Biochemist: The target is a Rieske 2Fe-2S domain-containing protein from Burkholderiaceae: MKSLKLQEMSGWAHVCTSENVPCEAARAVSYGDRRLVVWRDGEGGIHVWDDACPHRGNELSTGRVTGGLITCASHGWRFDSNGQHVRPLTVASSCRDDSYARTYEAREHDGTILAML

The starting nanobody, numbered sequentially like the target, is: QVQLVESGGGLVQAGASLRLSCAASGSLEGIGKVFMGWYRQAPGKQRELVAAIDLAFDIANYADSVKGRFTISRDRAKNMVYLQMNSLKPEDTAVYYCNFLYFKGDEPESSWGQGTQVTVSS

Here is the predicted structure of the unmutated complex.
């Protein structure tokens, strides 16, 4: 009888507890060899990303969360909940803004934070 | 459906240890990813997560209030999950529930045991 083992191979992972990530906070989490940032926006939404700023690779978990944005501590790049770099409107640069953090689908259930890795 | 039966609760003095057990049985047909865990509910409080284990890699997560004192583990051969509770405190007094968390499609769902009482006297 191996009924419980076969389902263990899905992509969903329990990455940390809900209490570990207060509103407007970010936490570094390791899951196996993966380094993740788990952060909670000002409205309570949970986000699970690779813990790497696409700009220079610095850990996003050391950054600051304000409202719906996480800000990289190194150079102040801000990212929305979709992982997209958000630029100030006062800069008239129409150059490349295709910098994205690597995001994962996340769920929060009964005090657990789950991600499809 | 999965059935969960807890055991091992009791009355102990502060500083003592207890080991809770949870036996899981039943069918996993149509169930994707599964996790097991322990929750507790003290009188007048909401049920809270104590510890959970990701069965794929035996990766455990703990509530801050129990880190360093409680250890979740499992016996794959017997389909058993355990909670070793050391250095018990009166604030650990609660009904402890075994939880089986699973995905049906993209939505997580839980099954619960009946609960076992743990009482820690000062």
């Amino acid at each position: 009888m191996k009924s419980l083992k076969l389902q263990e191979m899905s992509g969903w992972a329990h990455v940390c507890t809900s209490e570990n990530v207060p509103c407007e906070a970010a936490r570094a989490v390791s899951y196996g060899d993966r380094r993740l940032v788990v952060w909670r926006d000002g409205e309570g939404g949970i986000h699970v990303w690779d813990d790497a700023c696409p700009h220079r690779g610095n850990e996003l978990s050391t950054g600051r969360v304000t409202g719906g944005l996480i800000t990289c501590a190194s150079h102040g790049w801000r990212f929305d909940s979709n992982g997209q770099h958000v630029r100030p409107l006062t800069v008239a640069s129409s150059c490349r803004d295709d910098s994205y953090a690597r995001t994962y689908e996340a769920r929060e259930h009964d005090g657990t934070i789950l991600a499809m890795l | 459906q999965v059935q969960l039966v807890e055991s091992g609760g009791g009355l102990v003095q502060a500083g003592a240890s207890l080991r809770l057990s949870c036996a899981a049985s039943g069918s996993l047909e149509g169930i994707g990813k599964v996790f097991m865990g322990w929750y507790r509910q003290a009188p007048g409080k909401q049920r809270e997560l104590v510890a959970a284990i990701d069965l794929a890699f035996d990766i455990a997560n703990y509530a801050d209030s129990v880190k360093g004192r409680f250890t979740i583990s499992r016996d794959r051969a017997k389909n058993m999950v355990y909670l070793q509770m050391n250095s018990l405190k009166p604030e650990d007094t609660a009904v402890y529930y075994c939880n089986f968390l699973y995905f049906k499609g993209d939505e997580p769902e839980s099954s619960w045991g009946q609960g076992t009482q743990v009482t820690v006297s000062s």

Structural biologist: All structures and binding effects here are computed, and none is measured.

Biochemist: What happens with methionine in place of Gly32 and aspartate in place of Ala56 in the nanobody?

Structural biologist: Gly32, in CDR1, has no lasting target contact, while Ala56, in CDR2, rests on target Glu8. The pair is predicted to boost binding and becomes the running best. Neither new residue holds a contact, but elsewhere binder Glu107 gains a salt bridge to target Arg107, Ile59 meets target Met9, and Trp112 meets target Asp110, while Phe57 leaves target Tyr31. The benefit may be indirect.

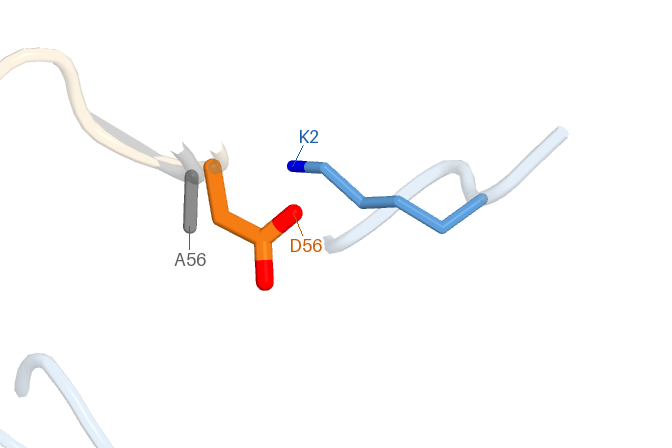
Aspartate in place of Ala56 near target Lys2, with the old binder overlaid on the new pose; old side chains are gray, new ones orange and target residues blue. These views use one predicted model apiece and draw its polar contacts as dashes; some don't hold up in repeat predictions, and the text doesn't count them.

Biochemist: And isoleucine in place of Lys33, with asparagine in place of Asp54?

Structural biologist: Lys33 lies against target Trp12, and Asp54 hydrogen-bonds to target Tyr31. This version is predicted to bind far worse. The nanobody docks differently, with Ile33 on target Leu4 and Asn54 bonding to the target's His14 backbone. The original contacts may help set its orientation.

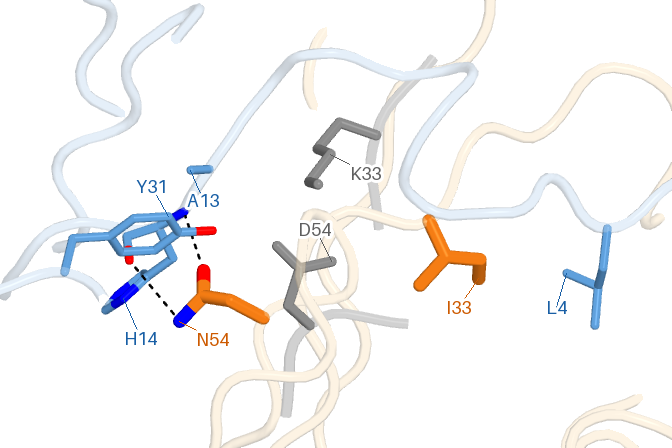
Isoleucine in place of Lys33 and asparagine in place of Asp54 near target Leu4, His14 and Tyr31, with the old binder overlaid on the new pose.

Biochemist: What about glutamine in place of Phe35 and alanine in place of Gly105?

Structural biologist: Phe35, in CDR1, covers Ala13, His14 and Leu114 on the target's strands; Gly105, in CDR3, grazes target Trp12. The mutations are predicted to be strongly deleterious. Gln35 hydrogen-bonds to His14 but abandons the other two, Ala105 makes no stable contact, and the pose shifts. A polar amide probably covers this largely nonpolar patch poorly.

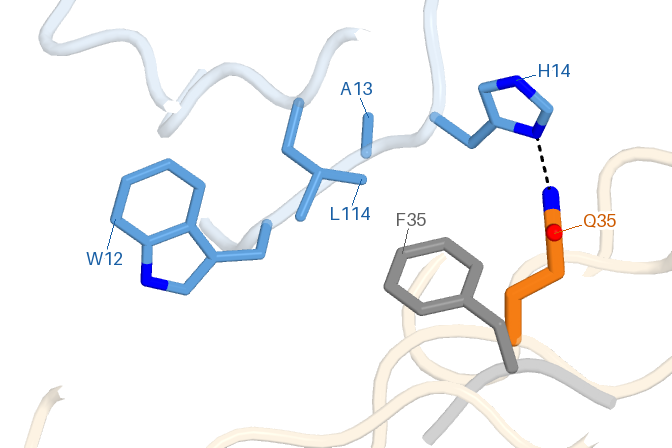
Glutamine in place of Phe35, with target Ala13, His14 and Leu114.

Biochemist: How does the design fare with aspartate in place of Glu29 and arginine in place of Asp106?

Structural biologist: Glu29 has no regular target partner. Asp106, in CDR3, makes a backbone hydrogen bond to target Arg107 but sits near the like charge of target Glu105. The pair is predicted to be beneficial and joins the running best. Arg106 keeps that bond and forms a salt bridge with Glu105, while Asp29 stays uninvolved. Turning repulsion into attraction is the likely reason, though neither mutation appears alone.

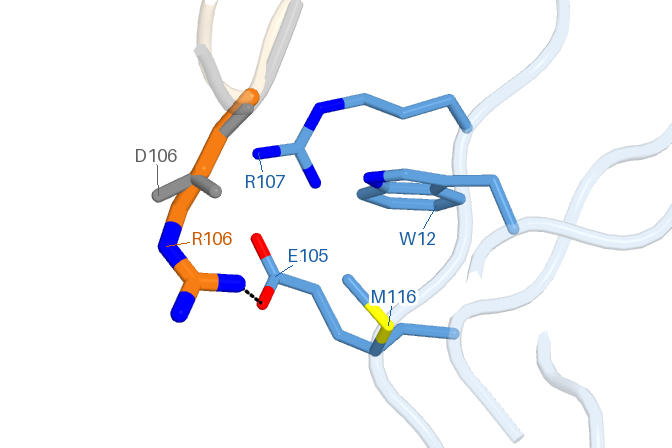
Arginine in place of Asp106, with target Glu105 and Arg107.

Biochemist: Suppose we have phenylalanine in place of Ile59 and methionine in place of Glu109.

Structural biologist: Ile59, in CDR2, nestles against target Met9 and Tyr31, and Glu109, in CDR3, brushes target His109. Predicted binding is much worse. No reliable docking emerges, so I can only suggest that a rigid ring crowds the space or that the lost charge matters.

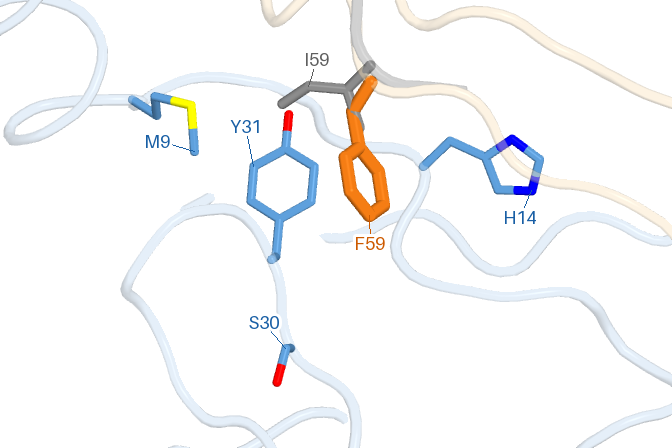
Phenylalanine in place of Ile59 near target Met9 and Tyr31, overlaid on the earlier pose.

Biochemist: What comes of proline in place of Asp54 and glutamine in place of Arg106?

Structural biologist: Asp54 bonds to target Tyr31, and Arg106 pairs with target Glu105. The change is predicted to diminish binding sharply. Pro54 only skims Tyr31, and Gln106 only skims target Arg107. Proline cannot replace the side-chain hydrogen bond, nor neutral glutamine the salt bridge, so both may contribute.

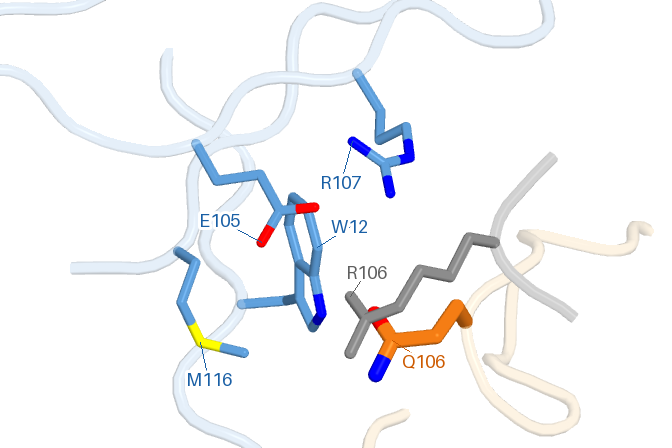
Glutamine in place of Arg106, with target Glu105 and Arg107.

Biochemist: And aspartate in place of Phe35, with tyrosine in place of Asp54?

Structural biologist: Phe35 sits over target Ala13, His14 and Leu114, and Asp54 holds target Tyr31. The variant is predicted to bind far worse. Its placement is uncertain, but burying a charge against nonpolar groups is usually costly, and tyrosine may be too bulky at position 54.

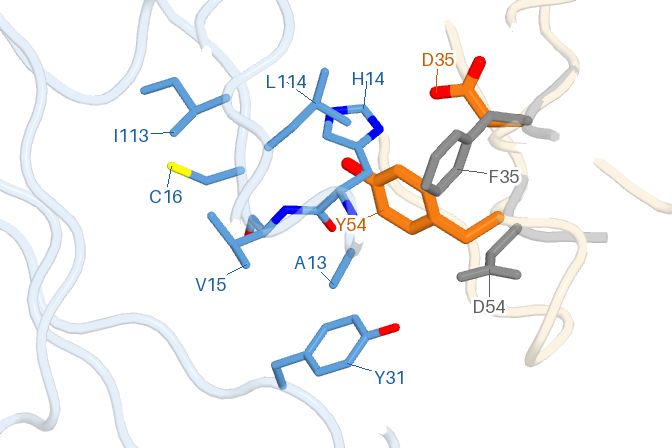
Aspartate in place of Phe35 and tyrosine in place of Asp54 near target His14, Tyr31 and Leu114, overlaid on the earlier pose.

Biochemist: What about glutamine in place of Glu107 and lysine in place of Glu109?

Structural biologist: Binder Glu107 forms a salt bridge with target Arg107, and Glu109 lightly meets target His109. These mutations are predicted to be highly deleterious. No convincing complex forms. Removing two negative charges and adding a positive one plausibly makes CDR3 a poor match for that arginine.

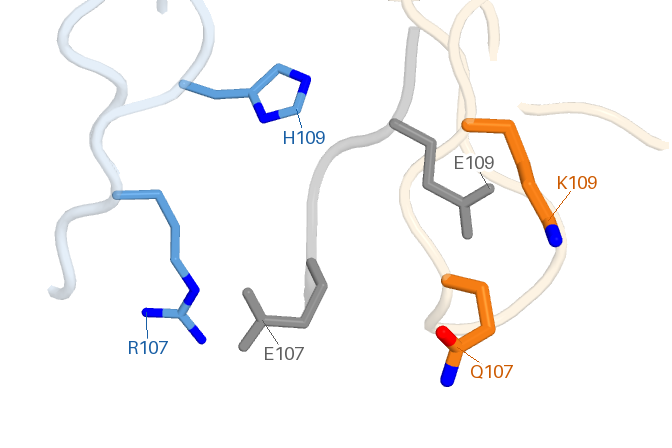
Glutamine in place of Glu107 and lysine in place of Glu109 near target Arg107 and His109, overlaid on the earlier pose.

Biochemist: How about glycine in place of Phe35 and arginine in place of Glu109?

Structural biologist: The ring covers target Ala13, His14 and Leu114, while the glutamate is at the edge of target His109. Binding is predicted to diminish greatly, and the docking is unresolved. Glycine would leave the patch bare, and the charge reversal may add to the cost.

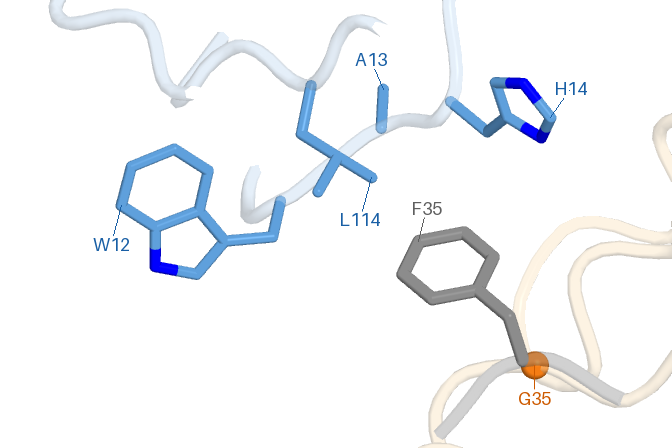
Glycine in place of Phe35 near target Ala13, His14 and Leu114, overlaid on the earlier pose.

Biochemist: What does a round with alanine in place of both Phe57 and Asn61 give?

Structural biologist: In CDR2, Phe57 now leans on target Met9, and Asn61 hydrogen-bonds to the backbone of target His14. The result is predicted to bind much worse. The pose moves, Ala57 loses contact, and Ala61 hardly reaches His14. Methyl groups presumably supply neither the ring's surface nor the amide's bond.

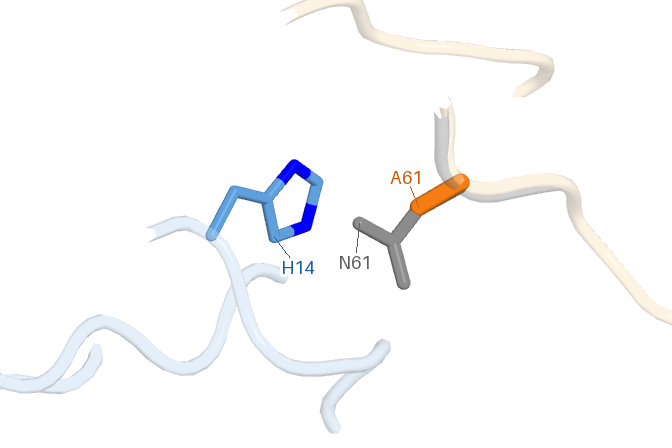
Alanine in place of Asn61 near target His14, with the old binder overlaid on the new pose.

Biochemist: And isoleucine in place of Phe103, with aspartate in place of Glu107?

Structural biologist: Phe103, in CDR3, lies against target Trp12 and Leu114, and Glu107 pairs with target Arg107. Though chemically conservative, the mutations are predicted to be very deleterious. There is no dependable structure, but both side chains are shorter and may fall short of their partners.

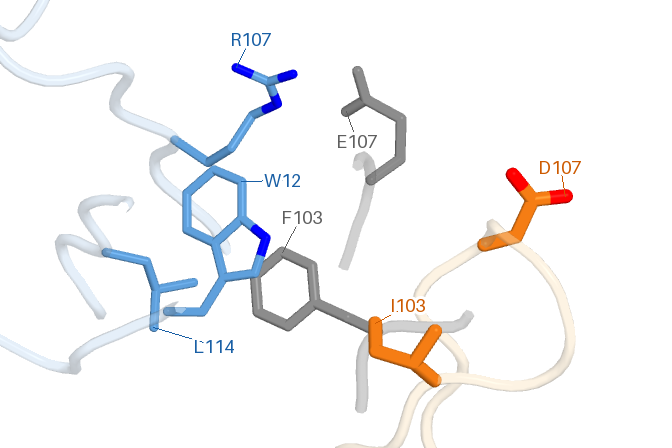
Isoleucine in place of Phe103 and aspartate in place of Glu107 near target Trp12, Arg107 and Leu114, overlaid on the earlier pose.

Biochemist: What about leucine in place of Phe35 and threonine in place of Glu109?

Structural biologist: Phe35 spans target Ala13, His14 and Leu114; Glu109 grazes target His109. The pair is predicted to diminish binding heavily. Thr109 still grazes His109, but Leu35 keeps only His14, and the shifted pose loses Asn61's backbone bond. Hydrophobicity alone seems insufficient at position 35; the ring's breadth may matter.

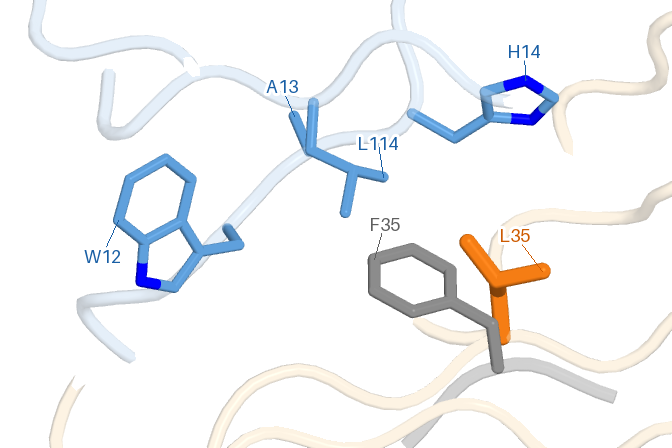
Leucine in place of Phe35, with target Ala13, His14 and Leu114.

Biochemist: Take aspartate in place of Glu107 and isoleucine in place of Glu109.

Structural biologist: Glu107 reaches target Arg107, and Glu109 just meets target His109. This design is predicted to bind far worse. Ile109 retains the faint contact, but Asp107 loses the salt bridge despite keeping its charge, suggesting that length counts. Every replacement of Glu109 so far also accompanies a large predicted loss, which its slight contact does not explain.

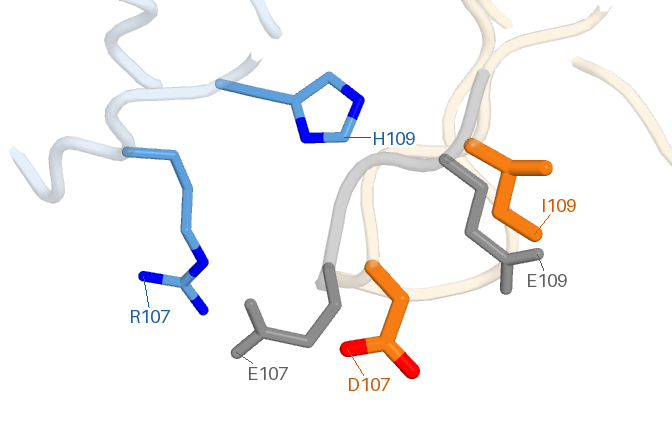
Aspartate in place of Glu107 and isoleucine in place of Glu109, with target Arg107 and His109.

Biochemist: And aspartate in place of Glu107, with phenylalanine in place of Ser110?

Structural biologist: Besides Glu107's salt bridge, this involves Ser110's hydrogen bonds to target His109 and Asp110. The combination is predicted to be severely deleterious, with no settled binding mode. The shorter acid may again miss its partner, and phenylalanine brings bulk without a hydroxyl.

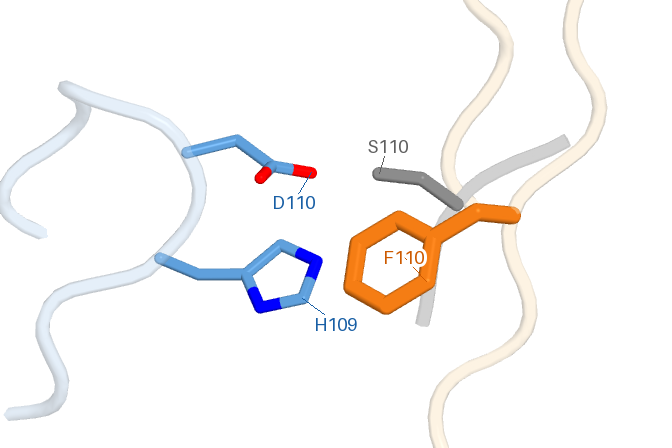
Phenylalanine in place of Ser110 near target His109 and Asp110, overlaid on the earlier pose.

Biochemist: What follows from glutamate in place of Asp54 and alanine in place of Phe103?

Structural biologist: Asp54 bonds to target Tyr31, and Phe103 contacts target Trp12 and Leu114. Predicted binding is far worse. Glu54 merely brushes target His14 and Tyr31, Ala103 scarcely meets Trp12, and the shifted pose pulls Phe35 off target Ala13 and Leu114. Position 54 may need aspartate's exact reach, and the two rings may support each other.

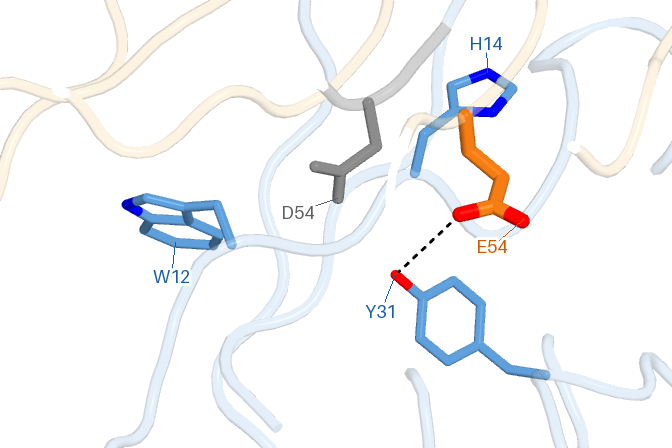
Glutamate in place of Asp54, with target His14 and Tyr31.

Biochemist: How about serine in place of Asn61 and alanine in place of Phe103?

Structural biologist: Asn61 bonds to the target's His14 backbone, and Phe103 covers target Trp12 and Leu114. The mutations are predicted to diminish binding steeply, leaving no trustworthy pose. Serine may be too short for that bond, and alanine would expose the hydrophobic patch.

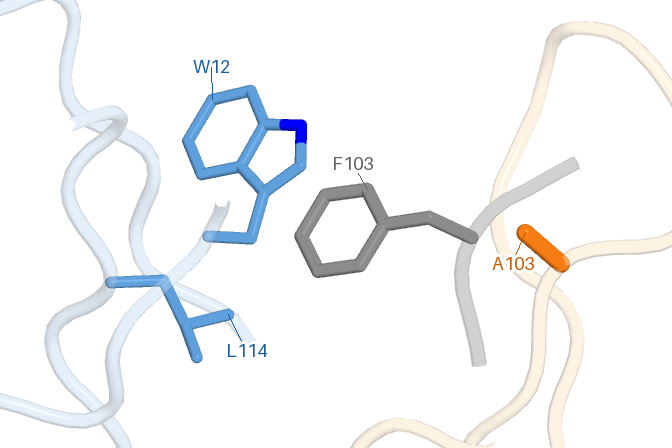
Alanine in place of Phe103 near target Trp12 and Leu114, overlaid on the earlier pose.

Biochemist: And glutamine in place of Phe35, with phenylalanine in place of Leu101?

Structural biologist: Both old residues touch target Leu114; Phe35 also covers target Ala13 and His14, and Leu101, in CDR3, meets target His109. The variant is predicted to bind much worse and cannot be placed with confidence. A ring at position 101 apparently does not compensate for losing the one at 35.

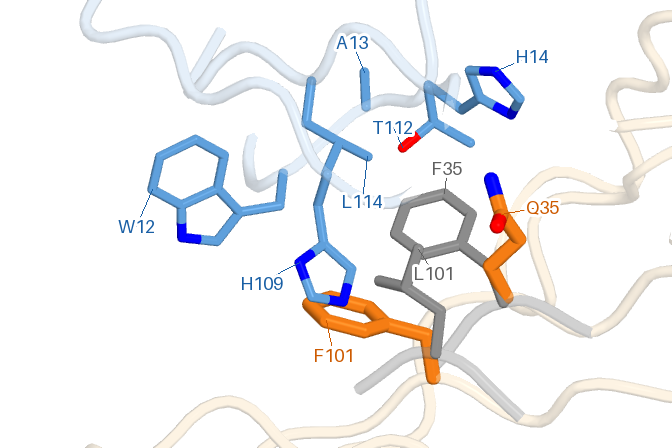
Glutamine in place of Phe35 and phenylalanine in place of Leu101 near target His14, His109 and Leu114, overlaid on the earlier pose.

Biochemist: What about phenylalanine in place of Leu55 and aspartate in place of Phe57?

Structural biologist: In CDR2, Leu55 has no persistent target contact, and Phe57 rests on target Met9. The pair is predicted to be deleterious. The pose shifts, Phe55 grazes target Leu4, and Asp57 finds no partner. That glancing contact probably cannot replace the packing against methionine.

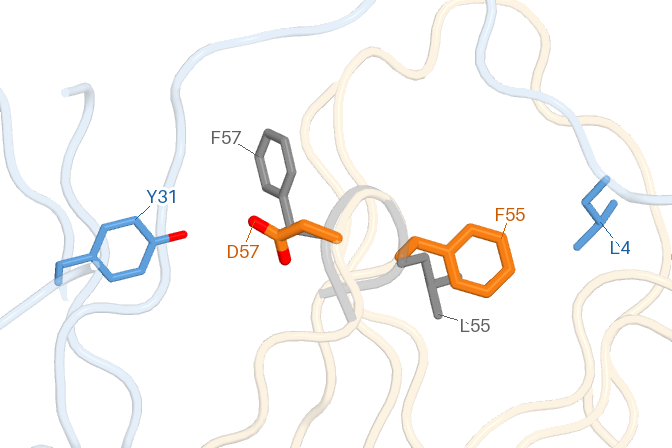
Phenylalanine in place of Leu55 and aspartate in place of Phe57 near target Leu4 and Tyr31, with the old binder overlaid on the new pose.

Biochemist: Which design is best overall?

Structural biologist: The one from round four, carrying Asp29, Met32, Asp56 and Arg106. It is predicted to bind far better than the start, with moderate confidence in its interface.

Its sequence is: QVQLVESGGGLVQAGASLRLSCAASGSLDGIMKVFMGWYRQAPGKQRELVAAIDLDFDIANYADSVKGRFTISRDRAKNMVYLQMNSLKPEDTAVYYCNFLYFKGREPESSWGQGTQVTVSS

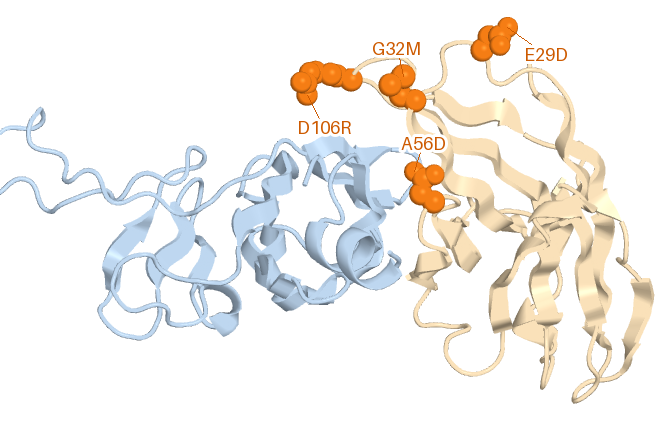
The final complex, with the target pale blue, the binder pale orange and side chains that differ from the start as orange spheres.

Biochemist: What does this target want from a binder?

Structural biologist: Mutations always come in pairs, so individual preferences are inferred. The predictions favor broad aromatic rings at binder positions 35 and 103, with Leu101 alongside, covering target Trp12, Ala13, His14 and Leu114. They favor hydrophobic Phe57 and Ile59 against target Met9, and complementary charges in CDR3: Arg106 facing target Glu105, and a full-length Glu107 facing target Arg107.

They also favor keeping the compact hydrogen-bonding residues: Asp54 for target Tyr31, Asn61 for the target's His14 backbone, and Ser110 for target His109 and Asp110. Binder Lys33 and Glu109 are safest left alone. They disfavor shrinking the rings or making them polar, facing target Glu105 with an acid, and changing the reach of a polar side chain, even when its charge is preserved.